Target, a methyltransferase type 11 domain-containing protein from Anura: MAAQLFEKMQFSLVYQKYMIPVSNAVINMIVSYVKEKTNEQPLDLALDVGCGTGRYTLPLAPHFKKVLGIDISDSQINVAKQNNTASNVSYMVAAAEKLPIKDDSVDLVNAGLAVHWFILDDFAGEVARVLKKNGCLALHGFHPSWEIKYKDLSQDLSKTISEVWDTLCQYAEETSNHVLTQYQNIYEAVTLKDKEWITDIPVTITMSISEILGFFQSVYMFQILLEKDVKEAEELIIETERRLRDILGEEADSVRLDVHMKHFCVLACKH

Starting binder, a 66-residue minibinder: SSLGISEEELDEIFGEFKRFFVPDPDGLSPEEVKEVYIVFRPAALLHRTAYGPDASADDLRRFLFN

In silico complex, binder last:
């Protein structure tokens, strides 16, 4: 009972409030690839698999006639529906391994920070089934290693944030290995045509201290730590806040920091 | 406490949290109380993160129950 409440309430609230915005650079790269492979034909349907609360679903809306987000978690889907601001976006509870979509109907299957959770062979079979001829697959994420740029404080800020990521990765299960290797094994397993593996894509997002700390509370690795030791999880966030405030001084409450990230993307198409 | 709210007020808010989210809050085993507490503490931490270390107990109530 309480564990189910925890999953529904905590993941949804934190994920909704402190999600990192999707980079326009990565979305533009994906859409450009899709347009090239479909020879600039109108894009009818994108499917966002493992969509969570819709972080990558909503940014697709301007580029497709319709976008469908799916996730196995009904609590994530409920939040996605509540936050939906686009009339051409809809959401459904479904498994990545059994897509609620007819054959040969999808122009893009997108999965952001999601595919490492799927039963890959079953997912690949469904992707091959639902994609139109020349339809595309995009699998993407970011490396859990950030650089912070701010005046002459960048090294101290970056060290503080790097230590948080290092701590969180120690509590991660095998899934952190996929993001640490930028989906290398996933890329190698893709059998679709024209596949590309693009790594070290530079992305900058501007964030407050509150947004950075909230993001760390939203990641799966932190949820593992919480389940093991609530006090250690709290201490990590509070001590990190203290260190950042000590570095920034009086500016801490008003500053917005440039967070430099490395994204990666696996692209492929069906012929 | 580390959350910036007195332990007395935090215990009171935890009691309110149980009554709000748990169908039979008086029927919980000690293990079940710990499970609810594991949900409560991260929610309070999120609130402190969003509103700063000086956020009040009433601010936390508004966050949790609205």
């Amino acid at each position: 009972m309480a564990a189910q409440l925890f999953e529904k309430m905590q993941f949804s609230l934190v994920y909704q409030k402190y999600m990192i915005p999707v980079s326009n650079a990565v979305i533009n790269m994906i859409v450009s690839y899709v347009k090239e492979k479909t020879n600039e034909q109108p894009l009818d349907l994108a499917l966002d698999v493992g969509c969570g609360t819709g972080r990558y679903t909503l940014p697709l809306a301007p580029h497709f006639k319709k976008v469908l987000g799916i996730d196995i978690s009904d609590s994530q889907i409920n939040v996605a529906k509540q936050n939906n601001t686009a009339s051409n976006v809809s959401y459904m509870v479904a498994a990545a391994e059994k897509l609620p979509i007819k054959d040969d109907s999808v122009d893009l299957v997108n999965a952001g920070l999601a595919v490492h959770w799927f039963i890959l062979d079953d997912f690949a079979g469904e992707v091959a089934r639902v994609l139109k001829k020349n339809g595309c697959l995009a699998l993407h994420g970011f490396h859990p290693s950030w650089e912070i740029k701010y005046k002459d404080l960048s090294q101290d800020l970056s060290k503080t944030i790097s230590e948080v990521w290092d701590t969180l990765c120690q509590y991660a299960e095998e899934t952190s290995n996929h993001v640490l290797t930028q989906y290398q094994n996933i890329y190698e397993a893709v059998t679709l045509k024209d596949k590309e593996w693009i790594t070290d894509i530079p992305v900058t997002i501007t964030m407050s201290i509150s947004e950075i700390l909230g993001f760390f509370q939203s990641v799966y690795m932190f949820q593992i730590l919480l389940e093991k030791d609530v006090k250690e999880a709290e201490e990590l966030i509070i001590e990190t806040e203290r260190r950042l405030r000590d570095i920034l001084g009086e500016e801490a409450d008003s500053v917005r920091l440039d967070v430099h990230m490395k994204h990666f993307c696996v692209l492929a198409c069906k012929h | 406490s580390s959350l910036g709210i007195s332990e007395e007020e935090l215990d009171e808010i935890f009691g309110e949290f149980k009554r709000f989210f748990v169908p039979d809050p008086d029927g919980l085993s000690p293990e079940e109380v710990k499970e609810v507490y594991i949900v409560f503490r991260p929610a309070a931490l999120l609130h402190r993160t969003a509103y700063g270390p000086d956020a009040s107990a009433d601010d936390l109530r508004r966050f949790l129950f609205n």

The site is mostly helical and joins two stretches of the target, one near the N-terminus and the other from Ser210 to Arg245. The binder lays its second helix across both. Binder Leu45 sits among target Gln217, Phe222, Glu234, Ile237 and Ile238, while binder Thr49 hydrogen-bonds to target Ser210 and Gln217. All structures and outcomes here come from computed predictions, not from measurements.

## Variant 1: Val22Ile

Q: Binder Val22 lies in a loop and has no steady contact with the target. Would the Val22Ile variant bind more weakly than the starting design, or more strongly?

A: Probably neither; the two are predicted to be roughly equal. The longer side chain reaches target Phe6, but this contact seems to add little. The starting design remains the current lead.

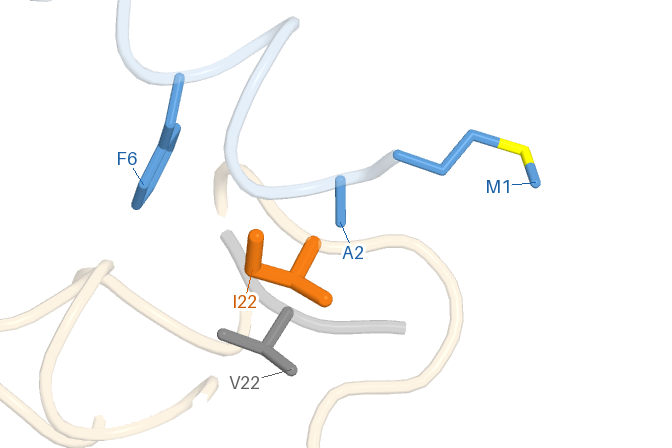
Val22Ile, with the old side chain in gray, the new one in orange, and target Met1, Ala2 and Phe6 in blue. Only one of the repeated predictions is pictured each time, with dashes for its possible hydrogen bonds; the text goes by what most predictions agree on, which may be fewer bonds.

## Variant 2: Ala50Asp

Q: Ala50, in the binder's second helix, rests against target Tyr18 and makes a backbone hydrogen bond to it. If the current lead acquires Ala50Asp, which way does binding move?

A: Downward, the prediction says, so Ala50 stays. The variant has no reliable docked position. A carboxylate is costly to strip of water and may fit poorly where a methyl group meets an aromatic ring.

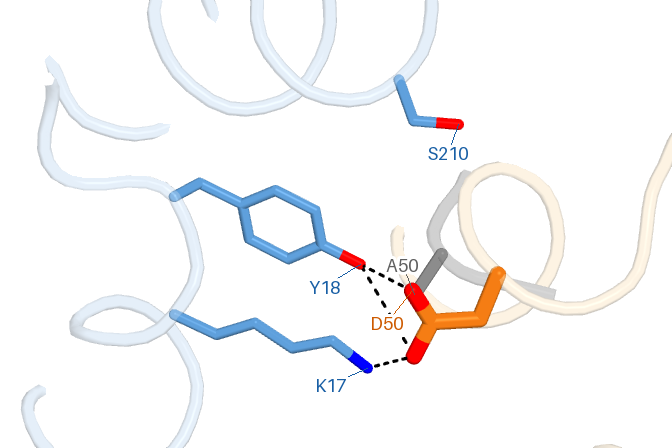
Ala50Asp, with target Lys17, Tyr18 and Ser210.

## Variant 3: Arg48Leu

Q: On the same helix, binder Arg48 lies against target Ile238 and forms a salt bridge with Glu241. Suppose Arg48Leu is introduced. What happens to binding?

A: It is expected to weaken, and the mutation is dropped. The binder can no longer be placed with confidence. Leucine offers nonpolar surface but cannot pair with glutamate, so the lost charge is the likely cause.

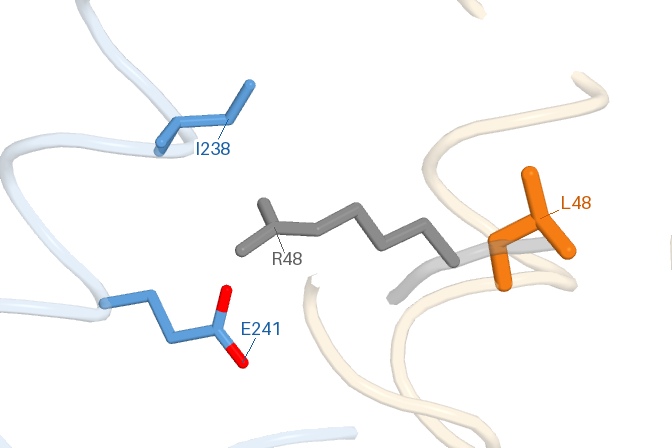
Arg48Leu overlaid on the earlier design's pose, with target Ile238 and Glu241.

## Variant 4: Val33Thr

Q: Binder Val33, early in the second helix, makes no consistent target contact. Does Val33Thr improve the fit to the target?

A: Predicted binding does improve, and this variant becomes the current lead. Threonine swaps a methyl group for a hydroxyl but has no steady partner on the target either, so the contacts do not explain the gain.

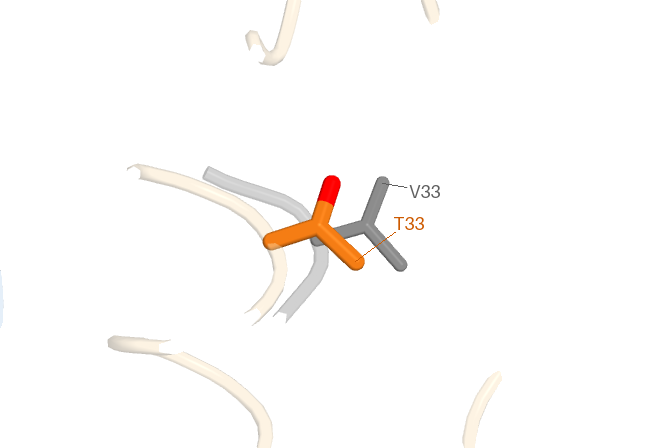
Val33Thr, with no target residue near enough to be shown.

## Variant 5: Ser2Arg

Q: Ser2, in the binder's opening loop, only grazes target Glu234 and Ile238. Does Ser2Arg improve binding?

A: No, it is predicted to be roughly neutral and is not kept. Arginine forms salt bridges with target Glu235 and Glu239 and leans on Ile238. The cost of ordering a long side chain near the chain's end may cancel their benefit.

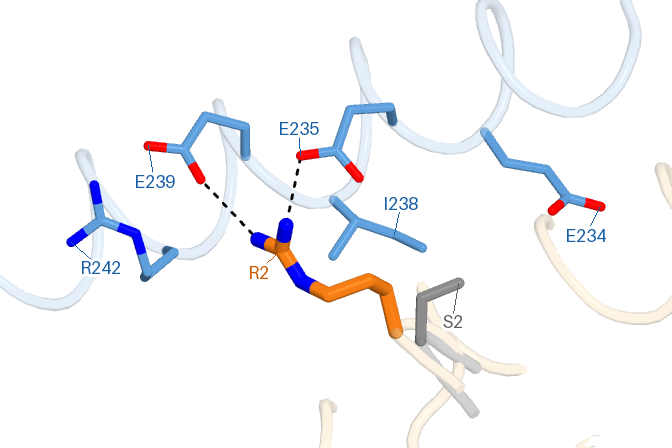
Ser2Arg, with target Glu234, Glu235, Ile238, Glu239 and Arg242.

## Variant 6: Leu46Tyr

Q: In the current lead, Leu46 of the second helix touches target Tyr18. Does Leu46Tyr reduce affinity?

A: No, computed affinity seems steady, and the lead is unchanged. Tyrosine meets both Tyr18 and Gln217 of the target, while binder Thr49 loses its packing against target Ser210. The gain and loss may offset each other.

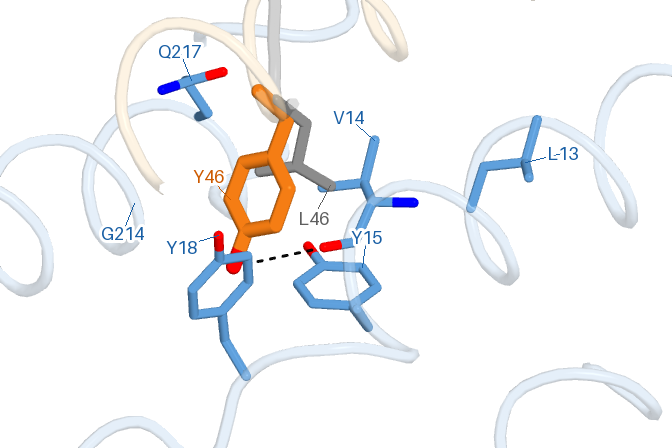
Leu46Tyr, with target residues including Val14, Tyr15, Tyr18 and Gln217.

## Variant 7: Leu46Ala

Q: Leu46Ala trims the same binder side chain, which meets target Tyr18, to a methyl group. Would this variant bind more weakly than the current lead, or more strongly?

A: Probably neither; predicted binding is about equal, and Leu46 stays. Alanine just brushes target Val14, Tyr18 and Gln217, which suggests that bulk here contributes little.

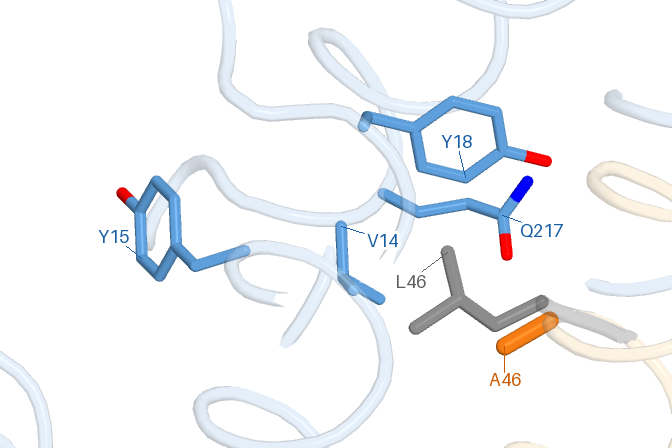
Leu46Ala, with target Val14, Tyr15, Tyr18 and Gln217.

## Variant 8: Leu46Arg

Q: If the current lead acquires Leu46Arg, replacing the leucine beside target Tyr18 with a positive charge, which way does binding move?

A: Most likely downward, by prediction, so the mutation is set aside. No dependable bound arrangement emerges. Since both tyrosine and alanine are tolerated, charge is a likelier problem than size, perhaps because it would be partly buried or near target Lys17.

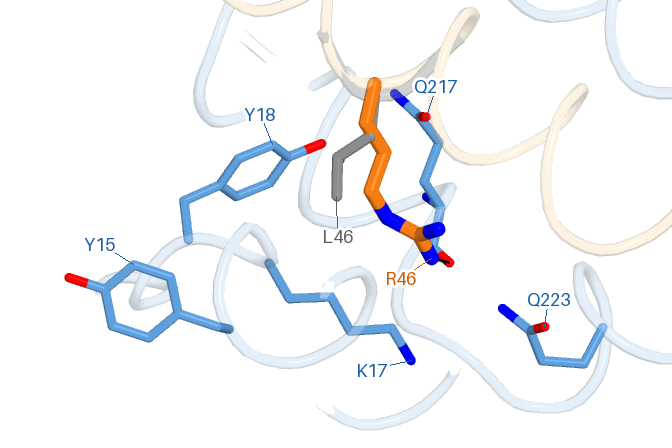
Leu46Arg, with target Tyr15, Lys17, Tyr18, Gln217 and Gln223.

## Variant 9: Arg41Met

Q: Arg41, in the binder's second helix, lies along target Val230 and Glu234 and forms a salt bridge with the latter. Suppose Arg41Met is introduced. What happens to binding?

A: It is predicted to weaken sharply, and Arg41 is retained. How the variant would sit on the target is uncertain. Methionine is long and flexible but uncharged, so the salt bridge appears to be an important anchor.

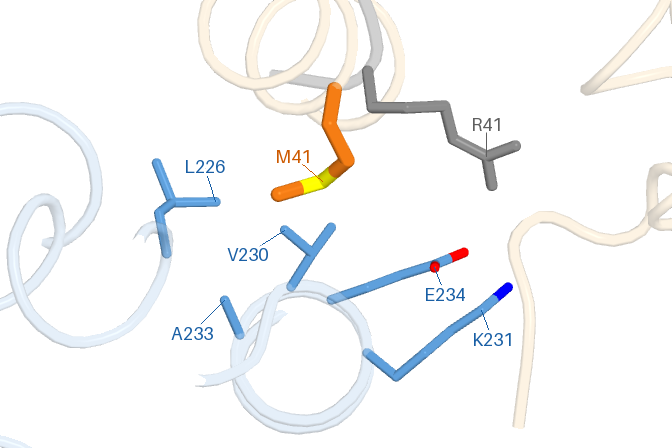
Arg41Met, with target Leu226, Val230, Lys231, Ala233 and Glu234.

## Variant 10: Leu3Phe

Q: Leu3, in the binder's opening loop, contacts target Glu234. Does Leu3Phe improve complementarity at the interface?

A: No, modelled binding worsens, and the lead keeps leucine. The ring touches target Glu234 and Ile238, but binder Leu45 loses contact with target Phe222. Added bulk at the rim may disturb more valuable packing at the center.

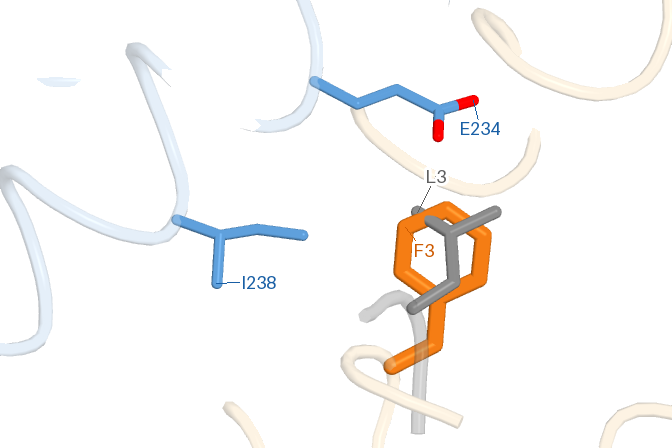
Leu3Phe, with target Glu234 and Ile238.

## Variant 11: Phe63Asn

Q: Phe63, in the binder's third helix, rests on target Lys17. Does Phe63Asn improve binding?

A: Yes, according to the prediction, and it joins Val33Thr in the current lead. Asn63 sits against target Leu13, and its backbone hydrogen-bonds to the backbone of Leu13 and Val14. Binder His47 also gains contact with target Val14. Because these hydrogen bonds use the main chain, the benefit may come from a closer approach once the bulky ring is gone.

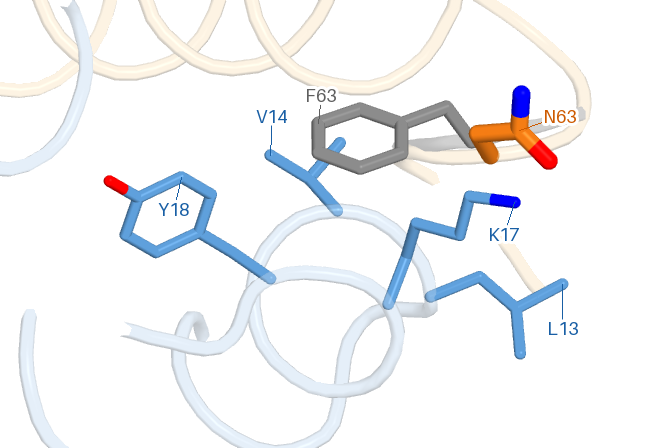
Phe63Asn, with target Leu13, Val14, Lys17 and Tyr18.

## Variant 12: His47Phe

Q: His47, in the binder's second helix, now touches target Val14. Does His47Phe reduce affinity?

A: No, predicted affinity holds about steady, and His47 stays. Phenylalanine meets target Leu13 instead, and the binder shifts. Binder Ile5 gains packing with target Ile238 and Glu241, plus a backbone hydrogen bond to the latter. Meanwhile binder Leu3 leaves target Glu234, and binder Leu45 leaves target Phe222 and Ile238. It looks like an even trade.

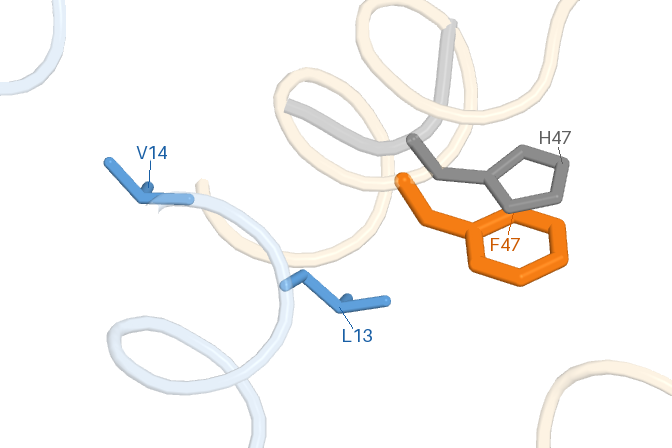
His47Phe, with target Leu13 and Val14.

## Variant 13: Pro42His

Q: Pro42, within the binder's second helix, contacts target Leu226. Would the Pro42His variant bind more weakly than the current lead, or more strongly?

A: Much more strongly, the prediction indicates, and it becomes the current lead. Histidine keeps the Leu226 contact, adds packing against target Gln217 and Phe222, and hydrogen-bonds to Gln217. Binder Ile38 also reaches target Leu226. A ring with polar nitrogens plausibly suits this mix of nonpolar and amide side chains. Removing proline may also help the helix, though this variant cannot separate the two effects.

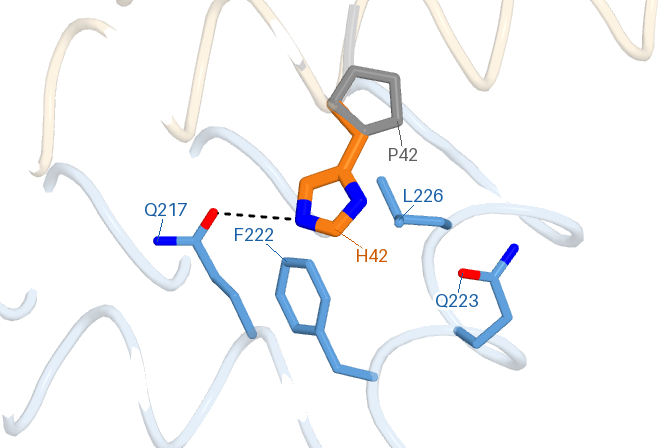
Pro42His, with target Gln217, Phe222, Gln223 and Leu226.

## Variant 14: Ile38Val

Q: One helical turn from His42, binder Ile38 lies against target Leu226 and Glu227. If the current lead acquires Ile38Val, which way does binding move?

A: Probably nowhere; computed binding stays about flat, and Ile38 remains. The shorter valine holds on to Leu226 but loses Glu227, a contact that seems to matter little.

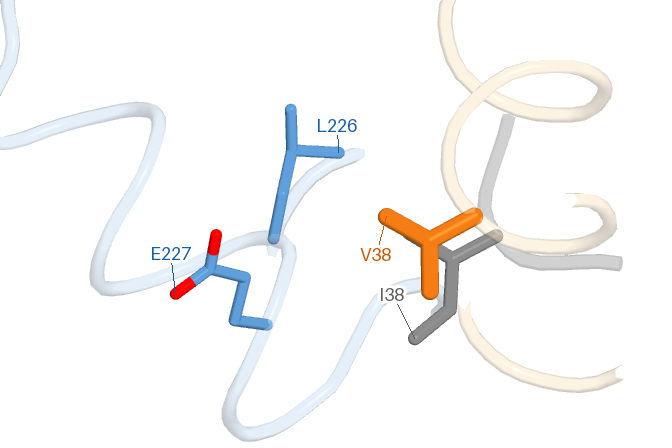
Ile38Val, with target Leu226 and Glu227.

## Variant 15: Lys34Arg

Q: Lys34, early in the binder's second helix, makes only glancing contact with target Glu227. Suppose Lys34Arg is introduced. What happens to binding?

A: Little change is predicted, so the lead stands. Arginine hydrogen-bonds to the backbone of Glu227. Elsewhere, binder Pro23 gains contact with target Leu5, while binder Ala50 loses target Lys17. A hydrogen bond at the edge competes with water and may bring little net gain.

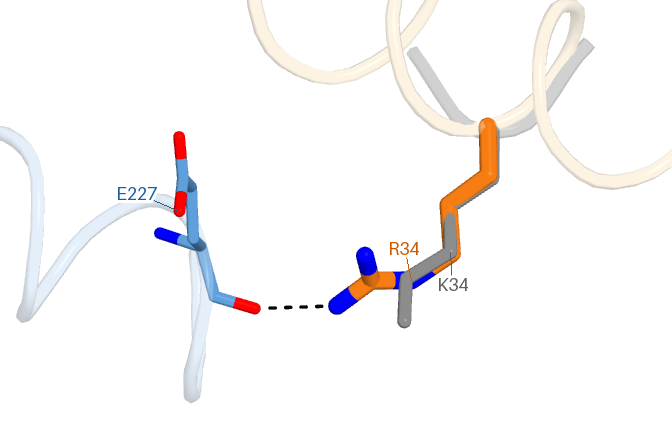
Lys34Arg, with target Glu227.

## The final design

The best design carries Val33Thr + Pro42His + Phe63Asn. It is predicted to bind far better than the starting design, and its interface is modelled with confidence.

Final sequence: SSLGISEEELDEIFGEFKRFFVPDPDGLSPEETKEVYIVFRHAALLHRTAYGPDASADDLRRNLFN

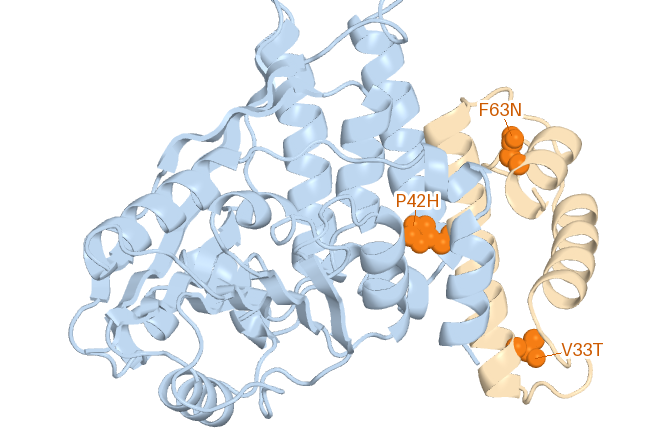
The whole final complex, with the target in pale blue, the binder in pale orange, and side chains that differ from the start as orange spheres.

## What this target wants

The predictions favor a binder whose second helix carries the interface, with a closely packed center between charged anchors. Binder Arg41 and Arg48 pair with target Glu234 and Glu241, respectively. Between them, binder His42 supplies a hydrogen-bonding ring beside target Gln217, Phe222 and Leu226. Nonpolar Leu45 and hydrogen-bonding Thr49 complete this face of the binder, although neither is tested by mutation.

Beyond that center, the predictions favor asparagine over phenylalanine at binder position 63, where the backbone meets target Leu13 and Val14. They also favor threonine over valine at binder position 33, for reasons the contacts leave open. Binder position 46 accepts uncharged side chains of quite different sizes, and position 50 does better with alanine than with aspartate.

The binder changes to avoid, by these predictions, are nonpolar replacements for Arg48 and especially Arg41, charged residues at 46 or 50 beside target Tyr18, and a bulky ring at position 3. Extra peripheral contacts from positions 2, 22 or 34 leave predicted binding about where it is, so the central packing and its flanking salt bridges take priority.